The target is the J domain of the co-chaperone protein HscB homolog from Pseudomonas aeruginosa. Its site is a mostly helical surface with a few loop residues, where nonpolar patches lie among charged side chains.

Target sequence: CHFAQFDLQPAFLVDLDELGQRYRELVRSVHPDRFADAPEREQRLALERAAQLNEAYQTLKSAPRRALYLLTL

Starting binder, a 114-residue nanobody: DVQLQESGGGLVQAGGSLRLSCAASGSISSISVVGWWRQAPGKEREFVARIQRGRSPLLADSVKGRFTISIDSAENTLALQMNRLKPEDTAVYYCFALDDQFYWGQGTQVTVSS

Folding the sequences together gives this model.
Amino acid sequence: CHFAQFDLQPAFLVDLDELGQRYRELVRSVHPDRFADAPEREQRLALERAAQLNEAYQTLKSAPRRALYLLTL
Amino acid sequence: DVQLQESGGGLVQAGGSLRLSCAASGSISSISVVGWWRQAPGKEREFVARIQRGRSPLLADSVKGRFTISIDSAENTLALQMNRLKPEDTAVYYCFALDDQFYWGQGTQVTVSS
Repeated sequence: CHFAQFDLQPAFLVDLDELGQRYRELVRSVHPDRFADAPEREQRLALERAAQLNEAYQTLKSAPRRALYLLTL
Repeated sequence: DVQLQESGGGLVQAGGSLRLSCAASGSISSISVVGWWRQAPGKEREFVARIQRGRSPLLADSVKGRFTISIDSAENTLALQMNRLKPEDTAVYYCFALDDQFYWGQGTQVTVSS
């Protein structure tokens, strides 16, 4: 669930500043720079995680997309 | 925000080559990670290749030896040279950039006919 990735409850109203801050913190924690010396698999997984976080962020950041996403839950 | 625009996609016969380019609104060489993903119809997106500053390029096993990723600093573009293309390489190819945020391009279609 996209909301769960950011420790949020599903809701139509979202504090966009809080969402953005949580997104940037999470991206920093999985940023490929932190895995530069890791095996290639771990480097790919970190990048995949960053991409997943971005998809969730872009969905929840947009009110129309967030509303449509809530309908799928 | 970084804006990314892909070009160079098209229809090519198996065994052929294509070169994709990705133009960025800012300096592409200053971005921490840049690269390519692809998504075939009905499938999940798949990592293709990336360049991370100060590191060797990383390519997916499925494309190693056939694809090459590079940055052209003079043109401010990221390139993907695709050789010995197979029908399995058919997909929309997306450029991406990751600094403090993740950015996608709009995608360019690559179709490889048998």

All structures and binding effects here are model predictions, so experiments might show something different. Numbering runs sequentially along each chain, without an antibody numbering scheme. Mutations are always in the binder, and each trial is compared with the reference, the best design so far.

## Trial 1

What does p.Leu58Lys + p.Phe102Ser do to the starting design?

Prediction: Binding is weaker, and the reference stays. Binder Leu58 in CDR2 lies against target Glu40 and Arg44, while Phe102 in CDR3 covers target Ala50, Ala51 and Asn54. With both made polar, the nanobody cannot be placed reliably. Lost nonpolar contact is a plausible cause.

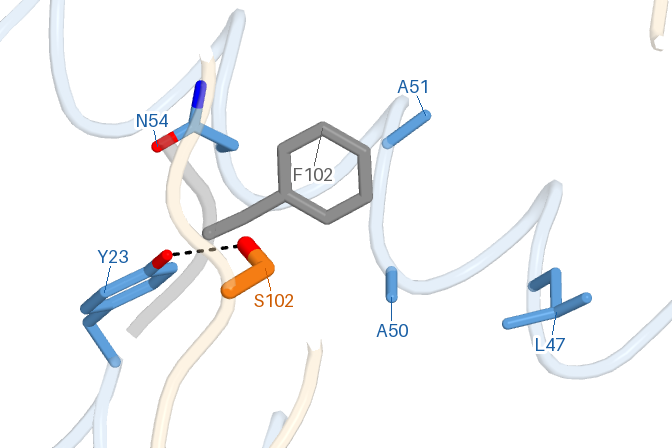
p.Phe102Ser beside target Tyr23, Ala50, Ala51 and Asn54, with the old side chain gray, the new one orange and target residues blue. Here and below, any dashes link polar atoms that lie close in one sampled model; the description keeps to bonds found in a majority of the models.

## Trial 2

How does p.Arg50Tyr + p.Gln101Ala fare?

Prediction: Binding is stronger, and this becomes the reference. In CDR2, Tyr50 keeps arginine's contact with target Leu47 but loses its hydrogen bond to target Gln43. In CDR3, Ala101 meets target Tyr23 as glutamine did. An uncharged ring may suit the nonpolar leucine better, though neither mutation is tested alone.

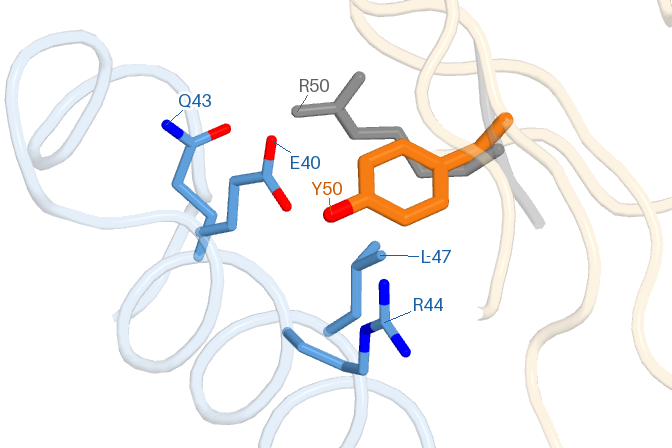
p.Arg50Tyr near target Gln43, Arg44 and Leu47.

## Trial 3

What follows from p.Phe96Leu + p.Asp100Ser in CDR3?

Prediction: Binding is reduced, so neither is kept. Leu96 only grazes target Leu47, which the larger phenylalanine rests against. Neutral Ser100 cannot replace the salt bridge from aspartate to target Arg24. Either loss could account for the decline.

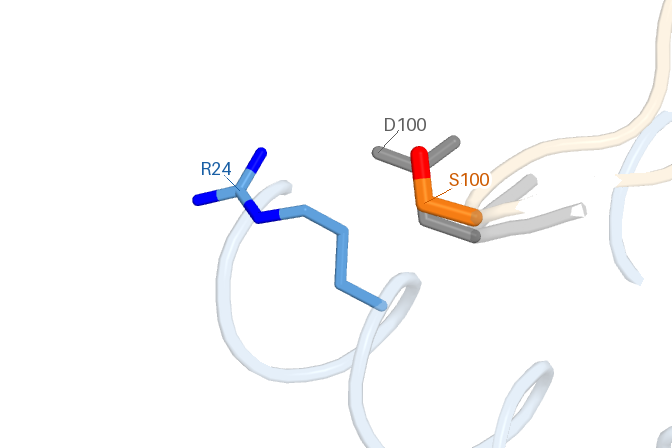
p.Asp100Ser near target Arg24.

## Trial 4

What is the effect of p.Ser32Gly + p.Gln52Tyr + p.Phe102Met?

Prediction: Binding improves, and all three mutations enter the reference. Gly32 in CDR1 gives up a hydrogen bond to target Asp33. Tyr52 in CDR2 trades hydrogen bonds to target Asp33 and the Pro32 backbone for broad contact with target Pro32, Phe35, Ala36 and Gln43. Met102 preserves phenylalanine's contacts, and binder Tyr50 gains a hydrogen bond to target Gln43. The wider packing may outweigh the lost bonds.

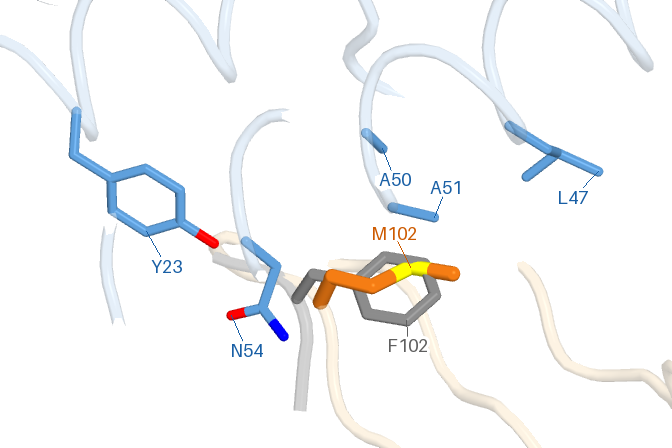
p.Phe102Met near target Tyr23, Ala50, Ala51 and Asn54.

## Trial 5

What happens with p.Gly32Ser + p.Tyr50Arg + p.Tyr52Gln?

Prediction: Binding weakens, and the reference stands. Arg50 still hydrogen-bonds to target Gln43 but packs less against it. Gln52 bonds to target Asp33 in place of tyrosine's broad contact, and Ser32 only brushes the target. These polar contacts appear to be a poor exchange for the rings.

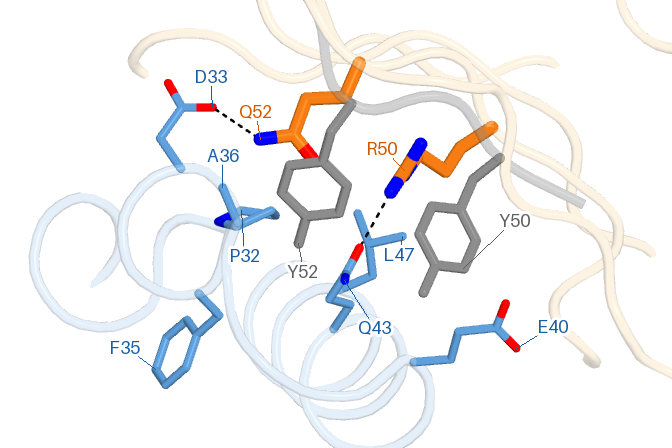
p.Tyr52Gln + p.Tyr50Arg near target Pro32, Asp33, Phe35, Gln43 and Leu47.

## Trial 6

How does binding respond to p.Leu59Arg + p.Asp99Leu + p.Met102Ser?

Prediction: It is reduced, and the mutations are dropped. Binder positions 59 in CDR2 and 99 in CDR3 make little contact before or after. Ser102 hydrogen-bonds to target Asn54 but no longer covers target Ala50 and Ala51. Uncovering those methyl groups is the likeliest cost.

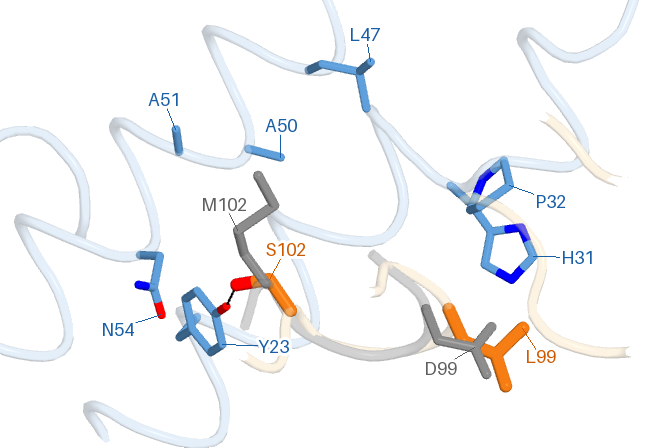
p.Met102Ser + p.Asp99Leu near target His31, Pro32, Ala50, Ala51 and Asn54.

## Trial 7

Where does p.Tyr52Arg + p.Ala101Leu lead?

Prediction: Binding is much weaker, leaving the reference in place. Arg52 hydrogen-bonds to target Gln43 and the Ala36 backbone but loses tyrosine's contact with target Phe35. Leu101 meets target Tyr23 as alanine does. A charge may sit poorly in this largely nonpolar patch, though the contacts do not explain so large a drop.

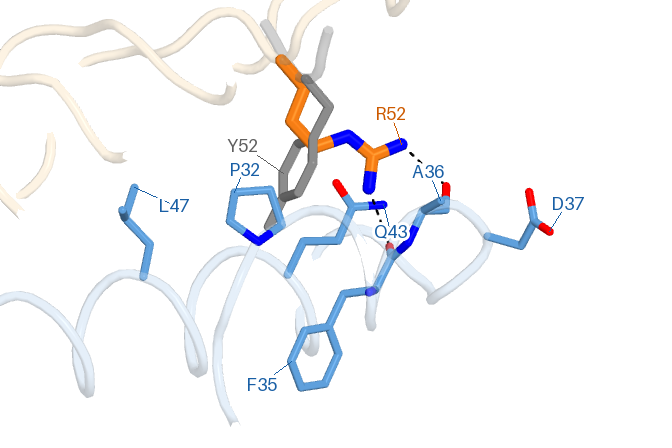
p.Tyr52Arg near target Pro32, Phe35, Ala36 and Gln43.

## Trial 8

What comes of p.Tyr50Arg + p.Tyr52Gln + p.Leu98Phe?

Prediction: Binding is weaker, and nothing carries forward. In CDR3, Phe98 adds target Val27 and His31 to leucine's contacts with target Pro32 and Ala50. However, Arg50 loses contact with target Leu47, and Gln52 with target Phe35 and Ala36. The new ring does not appear to make up for the tyrosines.

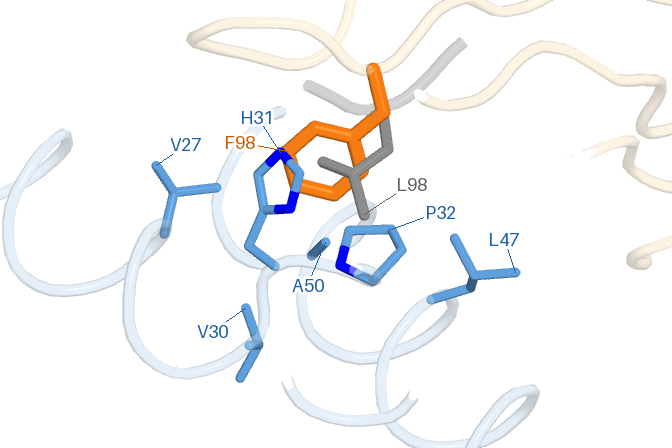
p.Leu98Phe near target Val27, His31, Pro32 and Ala50.

## Trial 9

And p.Tyr50Arg + p.Tyr52Gln + p.Met102Phe?

Prediction: Binding is greatly reduced, so the reference holds. Gln52 again lacks tyrosine's reach to target Phe35 and Ala36, while Arg50 keeps the bond to target Gln43. Phe102 meets the same target residues as methionine, so the contacts leave the steeper fall unexplained.

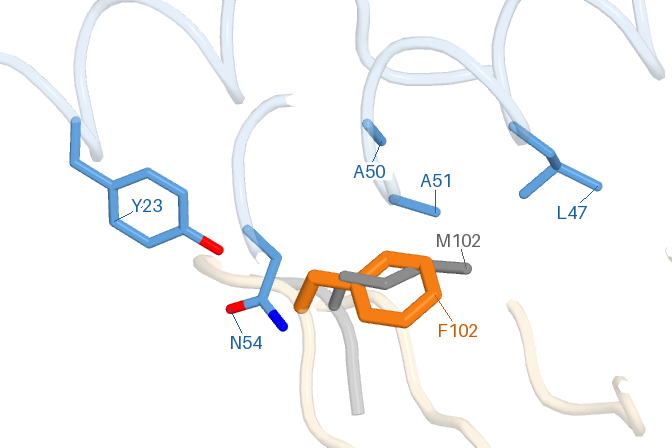
p.Met102Phe near target Tyr23, Ala50, Ala51 and Asn54.

## Trial 10

What does p.Tyr52Trp + p.Ala101Thr bring?

Prediction: Binding is essentially unchanged, and the reference is retained. Trp52 covers the same target patch as tyrosine, suggesting that either large ring can serve. Thr101 adds a hydrogen bond to target Tyr23, while the backbone of binder Met102 loses its bond to that residue, so these changes may cancel.

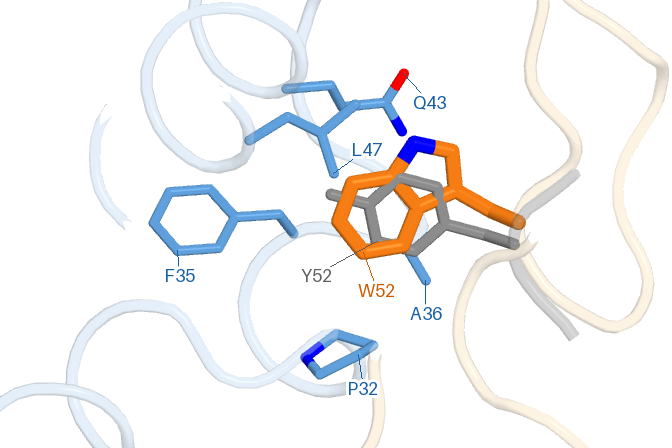
p.Tyr52Trp near target Pro32, Phe35, Ala36 and Gln43.

## Trial 11

How does p.Tyr50Arg + p.Tyr52Gln do on its own?

Prediction: Binding is weaker, and the tyrosines stay. Packing against target Phe35, Ala36 and Gln43 is lost, despite hydrogen bonds to target Gln43 and Asp33. This isolates the value of the tyrosines as a pair. Trial 9 differs only by Phe102 and fares worse, which suggests that flexible methionine fits that position better.

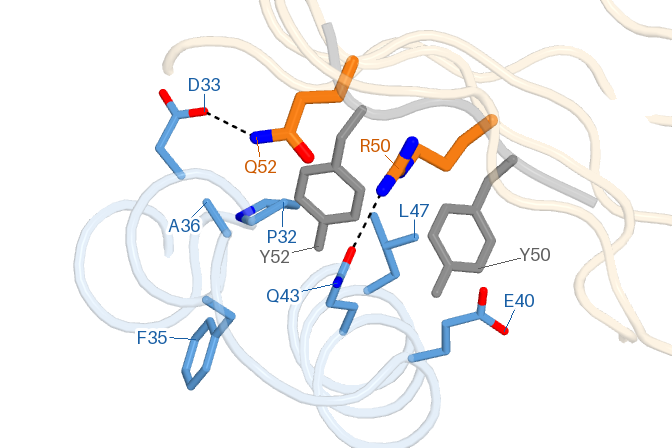
p.Tyr52Gln + p.Tyr50Arg near target Pro32, Asp33, Phe35, Ala36, Gln43 and Leu47.

## Trial 12

What results from p.Gly32Gln + p.Leu58Phe?

Prediction: Binding is improved, making this the new reference. Gln32 rests against target Pro32, which glycine hardly reaches, and Phe58 takes over leucine's contact with target Glu40. Binder framework residue Arg45 also gains salt bridges to target Glu48 and Glu55. Fuller packing and these charge pairs may both help, but the credit cannot be divided between the mutations.

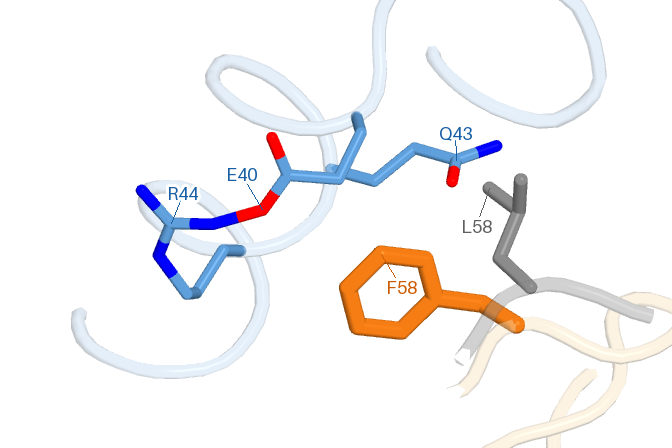
p.Leu58Phe near target Glu40, Gln43 and Arg44.

## Trial 13

What is the outcome of p.Tyr50Gln + p.Asp100Gly?

Prediction: Binding is far weaker, and both are discarded. The mutations remove the ring lying against target Gln43 and Leu47 and the charge paired with target Arg24. No dependable binding position emerges, so the variant's own contacts are unknown.

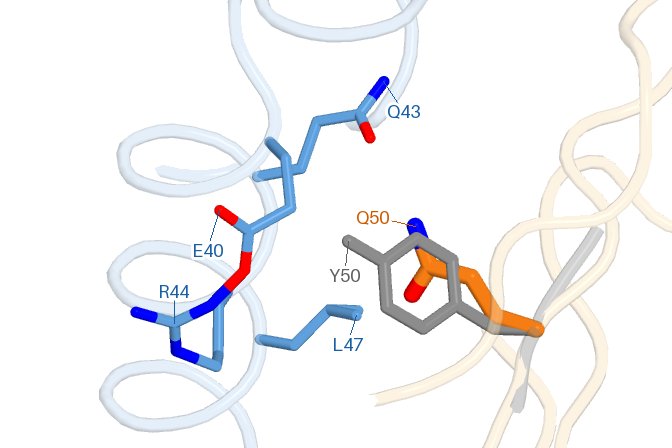
p.Tyr50Gln, laid onto the reference's pose, near target Gln43, Arg44 and Leu47.

## Trial 14

How does p.Tyr52Arg + p.Arg55Ala + p.Leu98Phe compare?

Prediction: Binding is reduced, and the reference remains. Arg52 holds only target Ala36 from tyrosine's patch, and Ala55 in CDR2 forfeits the salt bridge to target Asp37. Binder Tyr50 also loses hold of target Gln43. Phe98 spreads onto target Val27, Val30, His31 and Leu47, apparently without offsetting those losses.

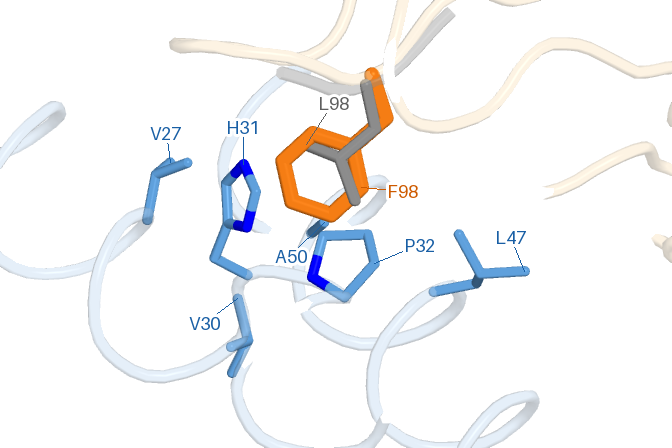
p.Leu98Phe near target Val27, Val30, His31, Pro32, Leu47 and Ala50.

## Trial 15

What does p.Tyr50Phe + p.Phe96Gln change?

Prediction: Binding becomes much weaker, so neither is adopted. Lacking the hydroxyl, Phe50 keeps contact with target Leu47 but loses the hydrogen bond to target Gln43. Polar Gln96 scarcely reaches that leucine, and the nanobody shifts on the target. Both mutations may loosen the grip on this helix.

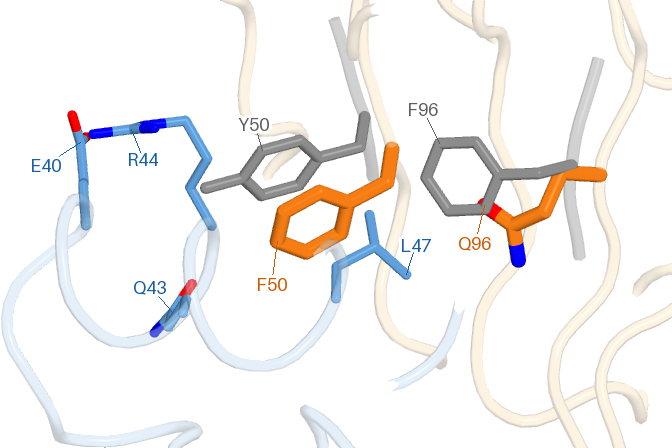
p.Tyr50Phe + p.Phe96Gln near target Gln43, Arg44 and Leu47.

## Trial 16

What about p.Tyr50Glu + p.Leu98Ile?

Prediction: Binding is sharply reduced, and the reference is kept. The complex is too uncertain to assign contacts. Glu50 would put a negative charge where tyrosine meets target Leu47, and isoleucine's different branching might disturb leucine's fit against target Pro32 and Ala50.

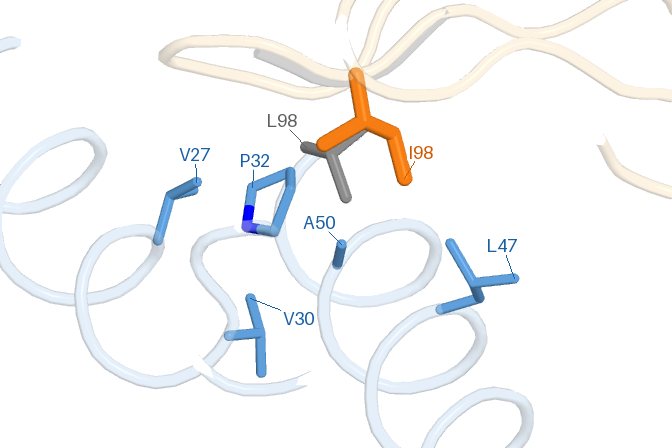
p.Leu98Ile, laid onto the reference's pose, near target Val27, Pro32, Leu47 and Ala50.

## Trial 17

What effect does p.Ala101Glu + p.Met102Leu have?

Prediction: Binding is far weaker, and neither carries forward. Glu101 still meets target Tyr23, bringing a charge with no salt-bridge partner. Leu102 covers target Ala50 and Ala51 but loses the packing against target Asn54 and the backbone bond to target Tyr23. A branched side chain may seat this loop less well, though the glutamate could also be responsible.

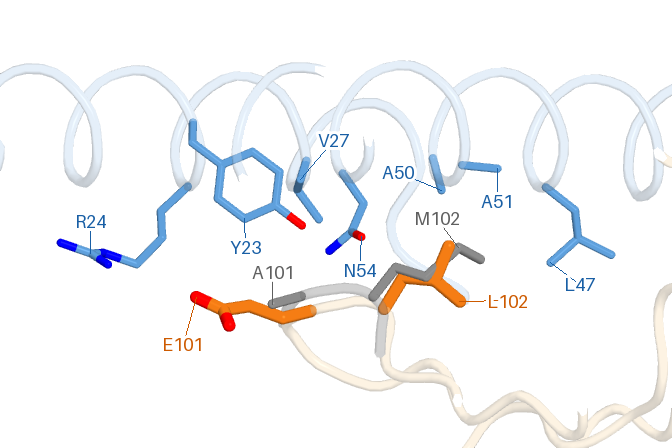
p.Met102Leu + p.Ala101Glu near target Tyr23, Ala50, Ala51 and Asn54.

## Trial 18

What happens under p.Tyr50Arg + p.Tyr52Leu + p.Phe58Leu?

Prediction: Binding is greatly reduced, and the reference stands. Arg50 keeps the bond to target Gln43, and Leu58 still meets target Glu40. Leu52 contacts target Asp33 and Ala36 but misses Pro32, Phe35 and Gln43. Nonpolar character alone seems insufficient there, although all three rings are removed together.

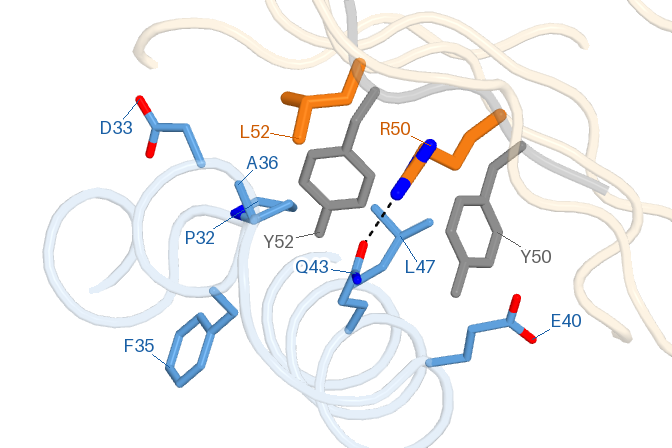
p.Tyr52Leu + p.Tyr50Arg near target Pro32, Asp33, Phe35, Ala36, Gln43 and Leu47.

## The resulting design

The best design comes from trial 12 and carries p.Ser32Gln + p.Arg50Tyr + p.Gln52Tyr + p.Leu58Phe + p.Gln101Ala + p.Phe102Met. Its predicted binding is much stronger than that of the starting design, and its interface is modelled with confidence.

Final sequence: DVQLQESGGGLVQAGGSLRLSCAASGSISSIQVVGWWRQAPGKEREFVAYIYRGRSPFLADSVKGRFTISIDSAENTLALQMNRLKPEDTAVYYCFALDDAMYWGQGTQVTVSS

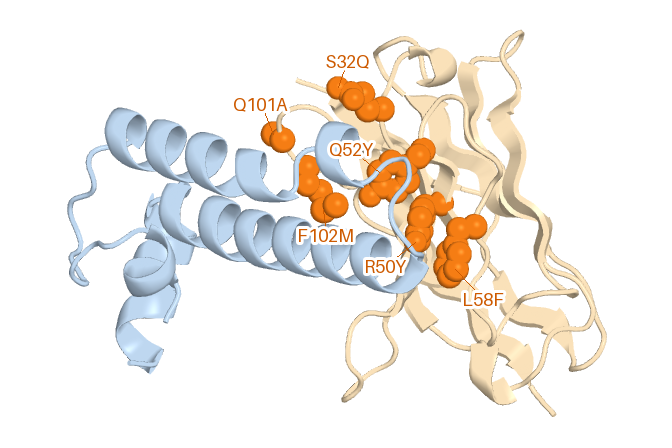
The whole final complex, with the target pale blue, the binder pale orange and side chains that differ from the start shown as orange spheres.

## What this target wants

The predictions favor aromatic side chains in CDR2. Tyrosine at binder position 50 both covers target Leu47 and hydrogen-bonds to Gln43, while tyrosine or tryptophan at 52 spans target Pro32, Phe35, Ala36 and Gln43. Binder Gln32 and Phe58, supported only as a pair, add contact at target Pro32 and Glu40.

In CDR3, they favor nonpolar cover: binder Phe96 against target Leu47, Leu98 against target Pro32 and Ala50, and Met102 over target Ala50, Ala51 and Asn54. A small residue suffices at 101. The favored designs also keep complementary charges, with binder Asp100 paired to target Arg24, binder Arg55 to target Asp37, and binder Arg45 to target Glu48 and Glu55.

The predictions argue against trading the tyrosines for charged or smaller side chains, shrinking binder positions 96 or 102, or removing the salt bridges at 55 and 100, though this evidence comes largely from combined mutations. Extra hydrogen bonds generally do not restore predicted binding when they come at the expense of packing.